The starting design, a nanobody, sat against a DUF2288 domain-containing protein from Kangiellaceae mainly through CDR1, CDR2 and a stretch of framework, with CDR3 playing a smaller part. All structures and binding changes described here were computed, and none was measured in the lab.

Target sequence: MNKDKDSQQNDLEQKTDSFTQLTPREELVAKLNGETAIVAWKEIERFFAKGNLLLIDQDVDLINCAADLSLDNAEEIKPLIDSEKIQRMPMEFVKENCKPETEFWTVVVAPYILSQLKK

Starting nanobody: EVQVVESGGGLVQPGGSLRLSCAASGFTSTSIIFWMGWYRQAPGNQHERVAIIGLLDTTEYPDSVKGRFTISRDNAKNTGYLQMNSLKSEDTAVYYCAAGDSFSHEDGYWGQGTQVTVSS

The two are predicted to dock like this:
């Protein structure tokens, strides 16, 4: 995978050069992307009970949303909250969509778990 | 309508402790409370912020209470708390809670206040 061609080698070299000039936001996005995982509902249900589980609309870029939240970027986050694309996980959503094995894309922005229904 | 109600005030001796509660109601169960703060006002003085907890549970305290007061919150209950230890007579004041659903601390919802009196 990582060693499959001159194209991959060139991409890695260019990305390495780009990494020497990454902005703080770009570094955060890369970190959050690496920390994003698929988890089952049963593993995150306890954060729903604590009020720390956020539902992210499927049209939202999860990683950019996580970065904006981490940076307190009010200009980007407020419209998403006002349009209910970021909200505390609704009980109705849970009742309609969540079985123990239902999978979510997740990333942690402590104390919250940001979750986006997979599919 | 969003409402904020403080409780837990009272009379305490110097060196004692009190825990104040701040119950926010009227927010929907899906709303995110961006911040909660505790403020106090003694007669003849302006309001002084004594604690604030932000969206990511970061906290700030002025030097006058740092190390003695601790703010926390329970998002499941939309409730904030101020643990006040090692109380001094100069902590005597009416304590107010405020909470907001935006990043602006100026657009908060305020409670009516609860009296804390530290006296021998």
């Amino acid at each position: 995978m990582n060693k499959d061609k001159d194209s991959q080698q060139n991409d890695l070299e260019q990305k390495t050069d780009s990494f020497t000039q990454l902005t703080p936001r770009e570094e955060l996005v890369a970190k959050l992307n690496g920390e994003t995982a698929i988890v089952a509902w049963k593993e995150i249900e306890r954060f729903f009970a604590k009020g720390n589980l956020l539902l992210i609309d499927q049209d939202v870029d999860l990683i950019n949303c996580a970065a904006d939240l981490s940076l307190d970027n009010a200009e980007e986050i407020k419209p998403l909250i006002d349009s209910e694309k970021i909200q505390r996980m609704p009980m109705e959503f849970v009742k309609e969509n969540c079985k123990p094995e239902t999978e979510f894309w997740t990333v942690v922005v402590a104390p919250y778990i940001l979750s986006q229904l997979k599919k | 309508e969003v409402q904020v109600v403080e409780s837990g005030g009272g009379l305490v001796q110097p060196g004692g402790s009190l825990r104040l509660s701040c119950a926010a109601s009227g927010f929907t169960s899906t709303s995110i409370i961006f911040w909660m703060g505790w403020y106090r006002q003694a007669p003849g003085n302006q309001h002084e912020r004594v604690a604030i907890i932000g969206l990511l549970d970061t906290t700030e305290y002025p030097d006058s209470v740092k190390g003695r007061f601790t703010i926390s919150r329970d998002n499941a209950k939309n409730t904030g708390y101020l643990q006040m230890n090692s109380l001094k007579s100069e902590d005597t004041a009416v304590y107010y809670c405020a909470a907001g659903d935006s990043f602006s601390h100026e657009d908060g919802y305020w409670g009516q206040g609860t009296q804390v009196t530290v006296s021998s």

Numbering is sequential along each chain and follows no antibody scheme. In CDR1, Thr30 lay against target Gln87 and Pro90, and both Thr30 and Ser31 hydrogen-bonded through their backbones to target Arg88. Binder Ile32 and Phe34 met target Leu54 and Ile81, respectively. In CDR2, Leu55, Leu56 and Asp57 covered a target patch comprising Leu69, Ser70, Val109, Pro111 and Tyr112. Framework residues Asn75, Ala76 and Asn78 engaged the target's Lys50–Asn52 loop and Arg88, while Phe103 in CDR3 rested on the helical target residues Ala74 and Ile77.

The first mutant was p.Met36Phe/p.Thr58Arg, and the predicted call was better binding. Binder position 36 had no stable target contact before or after. Neither did Thr58, but arginine there reached the backbone of target Ser70 and formed a salt bridge with target Asp72. Binder Asn75 also gained a hydrogen bond to target Tyr112. The long, positive side chain seemed the likelier contributor, although the substitutions were not separated. Both were carried forward in the current lead.

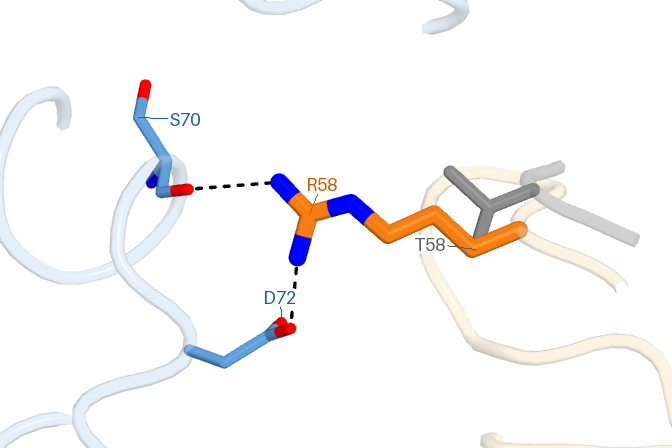
The p.Thr58Arg substitution beside target Ser70 and Asp72, with the old side chain gray, the new one orange and target residues blue. Here and below, any dashes link polar atoms that lie close in one sampled model; the discussion ignores those that don't recur across predictions.

Under p.Ser29Gln/p.Ile32Val, predicted affinity fell sharply. In the current lead, the Ser29 backbone bonded to target Arg88, and Ile32 touched target Leu54 and Ile81. The mutant could not be placed reliably. Valine, one carbon smaller, may have underfilled that hydrophobic site, but the glutamine could also have been responsible.

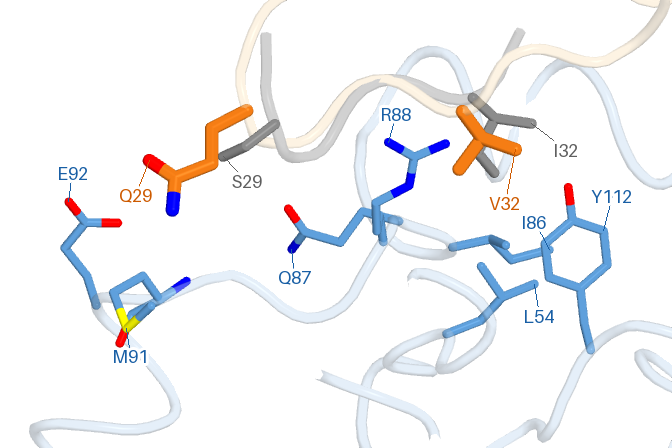
The p.Ser29Gln/p.Ile32Val substitutions, with target residues including Leu54, Ile86 and Arg88.

Giving the binder p.Thr30Asp/p.Ile32Phe resulted in a large predicted loss of binding. No dependable pose emerged. Plausibly, aspartate put a charge where threonine had fitted against target Gln87 and Pro90, or the rigid phenyl ring crowded target Leu54 and Ile81.

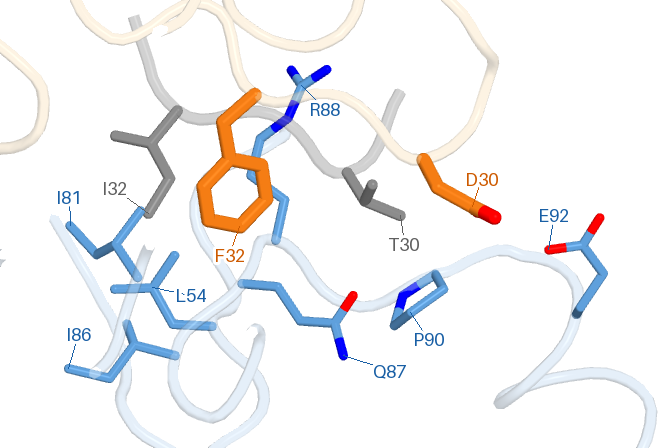
The p.Thr30Asp/p.Ile32Phe substitutions near target Leu54, Ile81, Gln87 and Pro90.

For p.Leu55Asp/p.Asp57Ser, the computed call was far worse. Binder Leu55 had leaned on target Tyr112 and bonded to it through the backbone, while Asp57 had lain against target Pro111. The mutant's position was uncertain, but a carboxylate is costly to strip of water and would probably replace leucine poorly beside an aromatic ring. The serine's share remained unknown.

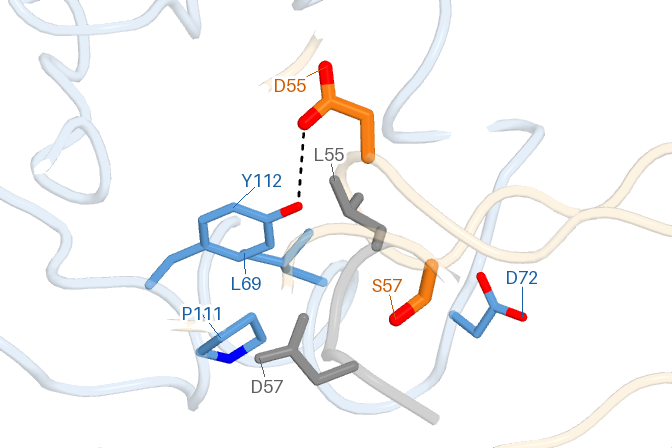
The p.Leu55Asp/p.Asp57Ser substitutions with target Leu69, Asp72, Pro111 and Tyr112.

Under p.Leu56Phe, modelled affinity moved downward. Phenylalanine touched the same target residues as leucine, namely Leu69, Ser70, Val109 and Tyr112, but binder Leu55 lost its backbone hydrogen bond to that tyrosine. The larger ring may have nudged the loop without finding any new partner.

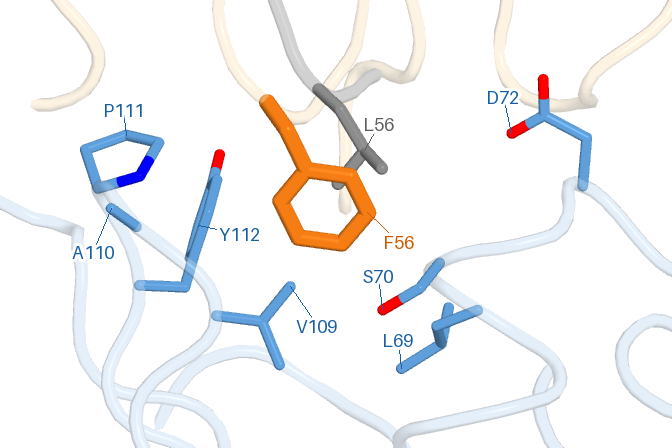
The p.Leu56Phe substitution among target Leu69, Ser70, Val109 and Tyr112.

With p.Leu56Ile, the result was a predicted loss of binding. Isoleucine kept target Leu69 and Ser70 but gave up Val109 and Tyr112. Packing also lapsed between binder Leu55 and target Tyr112, and between binder Asn75 and target Gly51, although Phe103 picked up target Lys78. Branching closer to the backbone apparently suited this patch less well, despite the unchanged size.

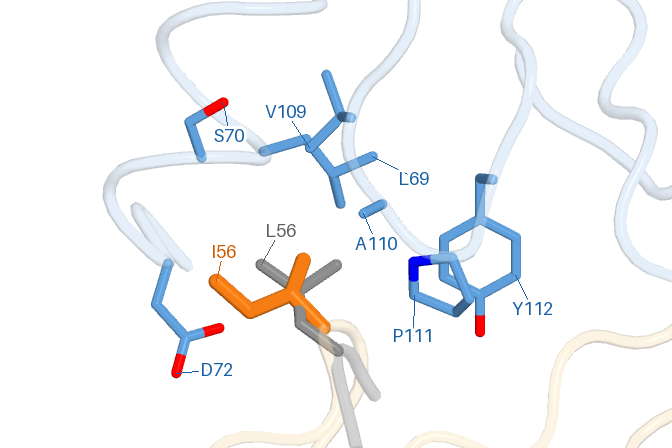
The p.Leu56Ile substitution among target Leu69, Ser70, Val109 and Tyr112.

For p.Asp57Val, the predicted call was far worse. Valine sat against target Pro111 just as aspartate had, so the contacts did not explain the drop.

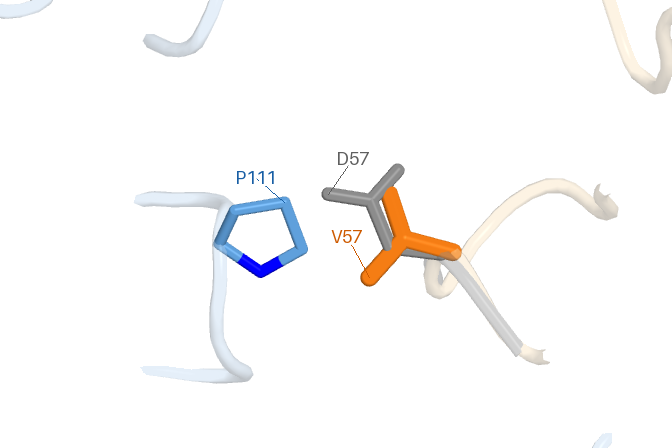
The p.Asp57Val substitution beside target Pro111.

Under p.Ser31Gln/p.Ile32Thr, computed affinity dropped steeply. Binder Ser31 had offered a backbone hydrogen bond to target Arg88, and Ile32 a nonpolar surface to target Leu54 and Ile81. The mutant found no convincing placement. A smaller, hydroxyl-bearing threonine would be an unlikely match for those hydrophobic partners, though an effect of the glutamine could not be excluded.

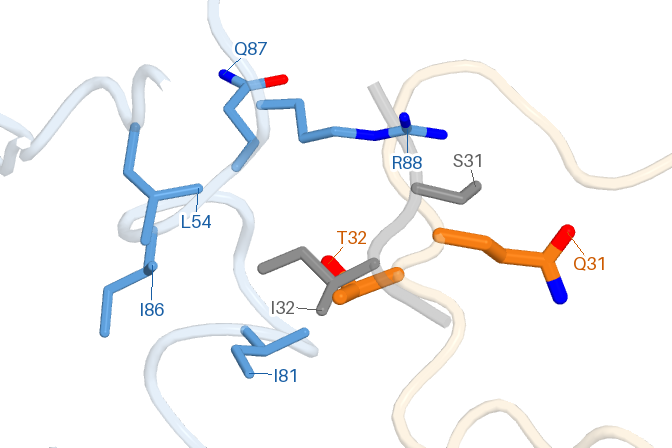
The p.Ser31Gln/p.Ile32Thr mutant laid onto the earlier design's pose, near target Leu54, Ile81 and Arg88.

When the binder took on p.Leu56Pro, the result was a large predicted improvement in binding. Proline itself touched less, keeping target Ser70 and Val109 but not Leu69 or Tyr112, and the backbone bond from binder Leu55 to target Tyr112 disappeared. The gains lay in CDR1, where Ile32 now reached target Ile86 and Tyr112, and the Ile33 backbone bonded to that tyrosine. Unlike phenylalanine or isoleucine, proline is compact and locks its backbone angle, which may have shaped CDR2 so that CDR1 could settle closer. This mutant became the current lead.

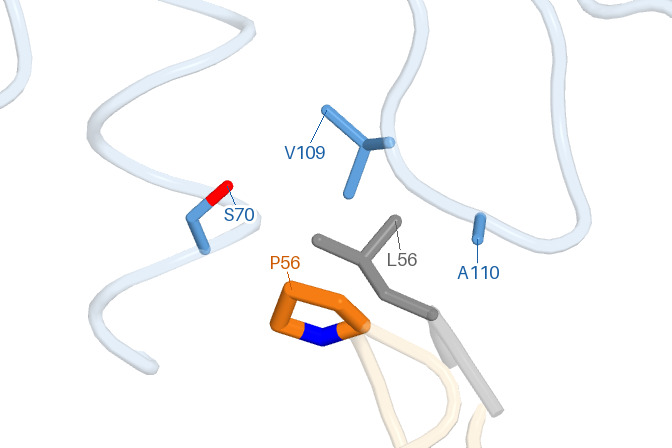
The p.Leu56Pro substitution with target Ser70, Val109 and Ala110, the old binder laid onto the new pose.

For p.Thr30Trp, the modelled call was far worse. The main-chain hydrogen bond with target Arg88 survived, but the packing against target Gln87 and Pro90 did not. The indole was presumably too large to lie where threonine had.

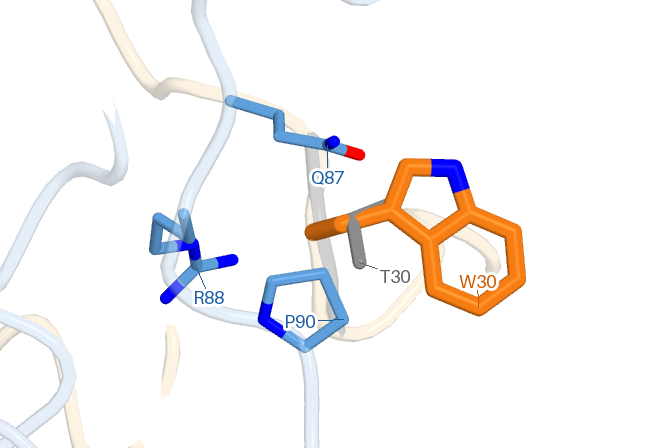
The p.Thr30Trp substitution with target Gln87, Arg88 and Pro90.

Under p.Thr30Ser, predicted affinity declined. Serine likewise held the backbone bond with target Arg88 while losing touch with Gln87 and Pro90. Since serine is threonine without its methyl group, that small nonpolar branch probably supplied the packing.

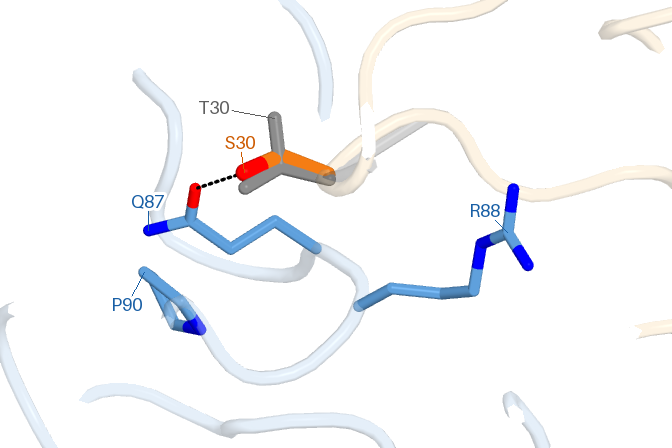
The p.Thr30Ser substitution with target Gln87, Arg88 and Pro90.

Introducing p.Leu55Gly/p.Phe103Trp brought a large computed loss of binding. Glycine gave up leucine's contact with target Tyr112 and only grazed target Asp72. Tryptophan retained target Leu69, Asp72, Ala74 and Ile77 and added a hydrogen bond to that aspartate, but lost target Asn73. Elsewhere, binder Phe34 came away from target Leu69 and Ile77, and binder Arg73 from target Pro111. A looser CDR2, a bulkier CDR3, or both could have disturbed the fit.

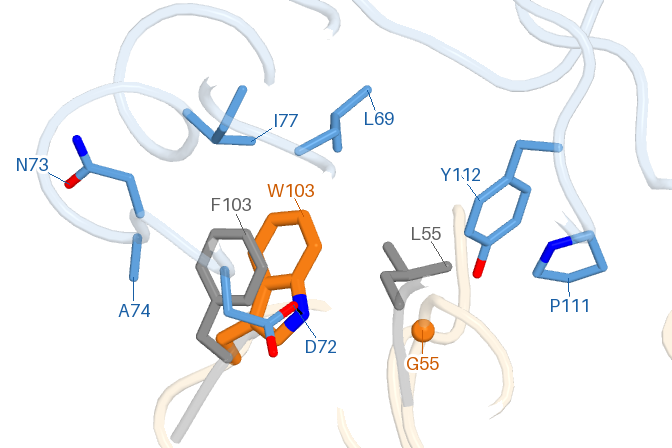
The p.Leu55Gly/p.Phe103Trp substitutions near target Leu69, Asp72, Ile77 and Tyr112.

For p.Ile33Leu, the predicted call was far worse. Binder Ile33 had engaged target Tyr112 only through its backbone, and the mutant gave no trustworthy pose, so the contacts offered little explanation. Perhaps the β-branched side chain helped hold CDR1 in shape.

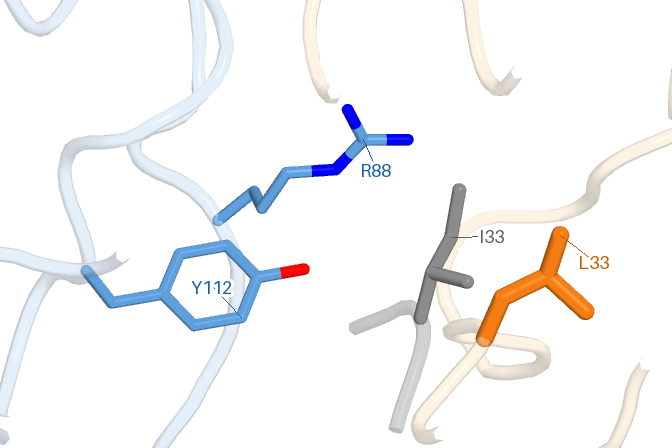
The p.Ile33Leu mutant laid onto the earlier design's pose, with target Arg88 and Tyr112.

Under p.Gly54Arg, predicted affinity moved upward. Binder Gly54 had made no lasting contact, whereas arginine formed a salt bridge with target Asp72, already the partner of binder Arg58. The added charge pairing apparently outweighed the loss of the hydrogen bond between binder Asn75 and target Tyr112. The substitution was kept in the current lead.

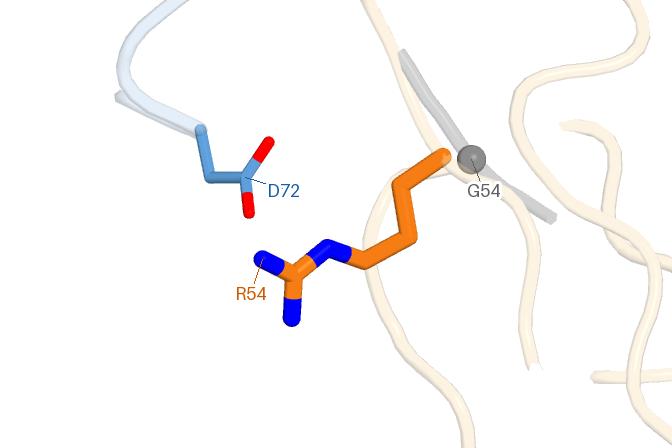
The p.Gly54Arg substitution beside target Asp72.

With p.Ser29Glu/p.Thr30Glu, the result was a severe modelled loss of binding. Binder Ser29 had only brushed target Arg88, while Thr30 had fitted against target Gln87 and Pro90. No reliable complex was obtained. A nearby arginine was evidently not enough to favor this acidic pair, perhaps because glutamate could not reproduce threonine's compact fit.

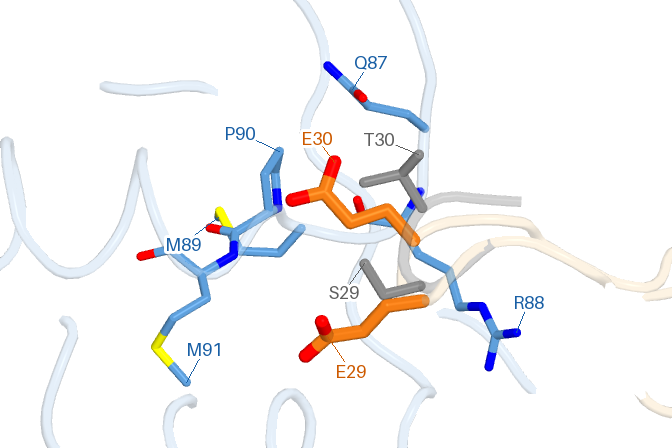
The p.Ser29Glu/p.Thr30Glu mutant laid onto the earlier design's pose, along target Gln87 to Met91.

For p.Ile32Leu/p.Arg54Phe, the computed call was far worse. Binder Ile32 had nestled among target Leu54, Ile86, Gln87 and Tyr112, and binder Arg54 had paired with target Asp72. The mutant's binding mode was unresolved. Phenylalanine cannot form that salt bridge, and leucine's different branching may have fitted poorly, but their effects could not be told apart.

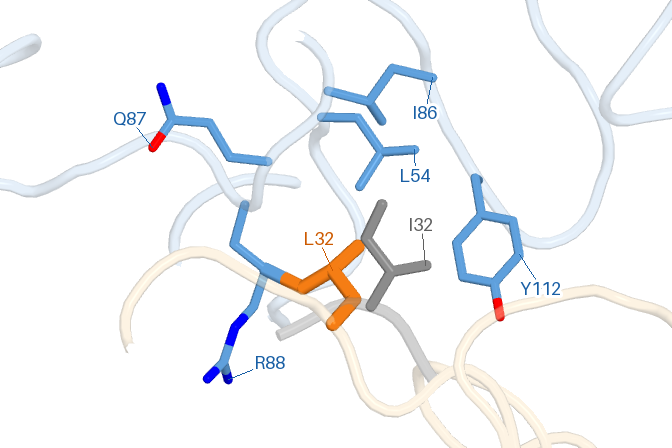
The p.Ile32Leu substitution with target Leu54, Ile86, Gln87, Arg88 and Tyr112.

Under p.Thr30Pro, expected affinity fell a long way. Proline rested against target Arg88 but lost the main-chain hydrogen bond to it, along with the contacts to target Gln87 and Pro90. Having no amide hydrogen and little backbone freedom, it was probably unsuited to a position that paired with the target's main chain.

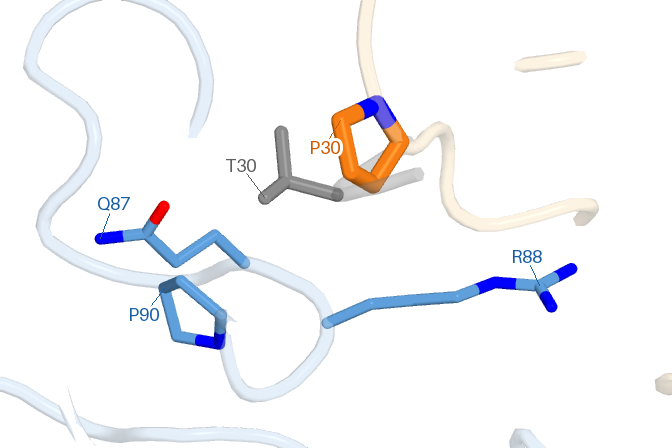
The p.Thr30Pro substitution with target Gln87, Arg88 and Pro90.

The best design overall carried p.Met36Phe/p.Gly54Arg/p.Leu56Pro/p.Thr58Arg. It was predicted to bind far better than the start, with a confidently modelled interface.

Final nanobody: EVQVVESGGGLVQPGGSLRLSCAASGFTSTSIIFWFGWYRQAPGNQHERVAIIRLPDRTEYPDSVKGRFTISRDNAKNTGYLQMNSLKSEDTAVYYCAAGDSFSHEDGYWGQGTQVTVSS

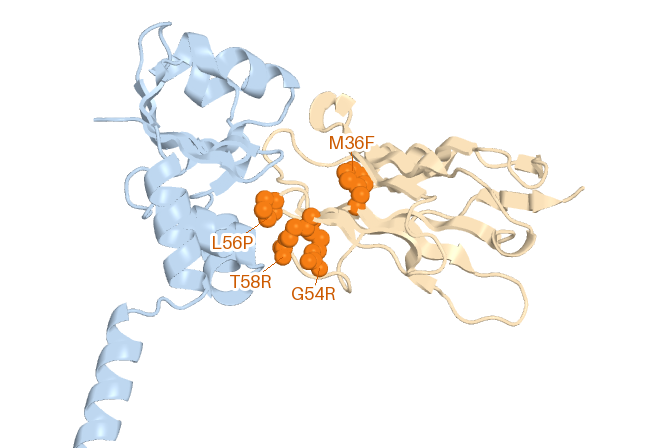
The whole final complex, with the target pale blue, the binder pale orange and side chains that differ from the start shown as orange spheres.

Taken together, the predictions favored a closely fitted CDR1 against the target strand residues Ile86 to Arg88 and Tyr112. Binder position 30 did best with threonine, which combined compact packing with a backbone hydrogen bond, and position 33 preferred isoleucine to leucine. Isoleucine also appeared to suit the hydrophobic site around binder position 32, although it was never changed alone. In CDR2, the predictions favored proline at 56, aspartate at 57 and long, positive side chains facing target Asp72, with direct evidence for Arg54 and only paired evidence for Arg58. Hydrophobic binder residues Phe34, Leu55 and Phe103 and the framework hydrogen bonds from Asn75, Ala76 and Asn78 rounded out the interface, though none was tested singly.

The changes the predictions disfavored in the binder were bulk, proline or loss of the methyl group at 30, phenylalanine or isoleucine at 56, and valine at 57. On the weaker evidence of double mutants, they also argued against new acidic residues at 29, 30 or 55 and against replacing Ile32 or Leu55.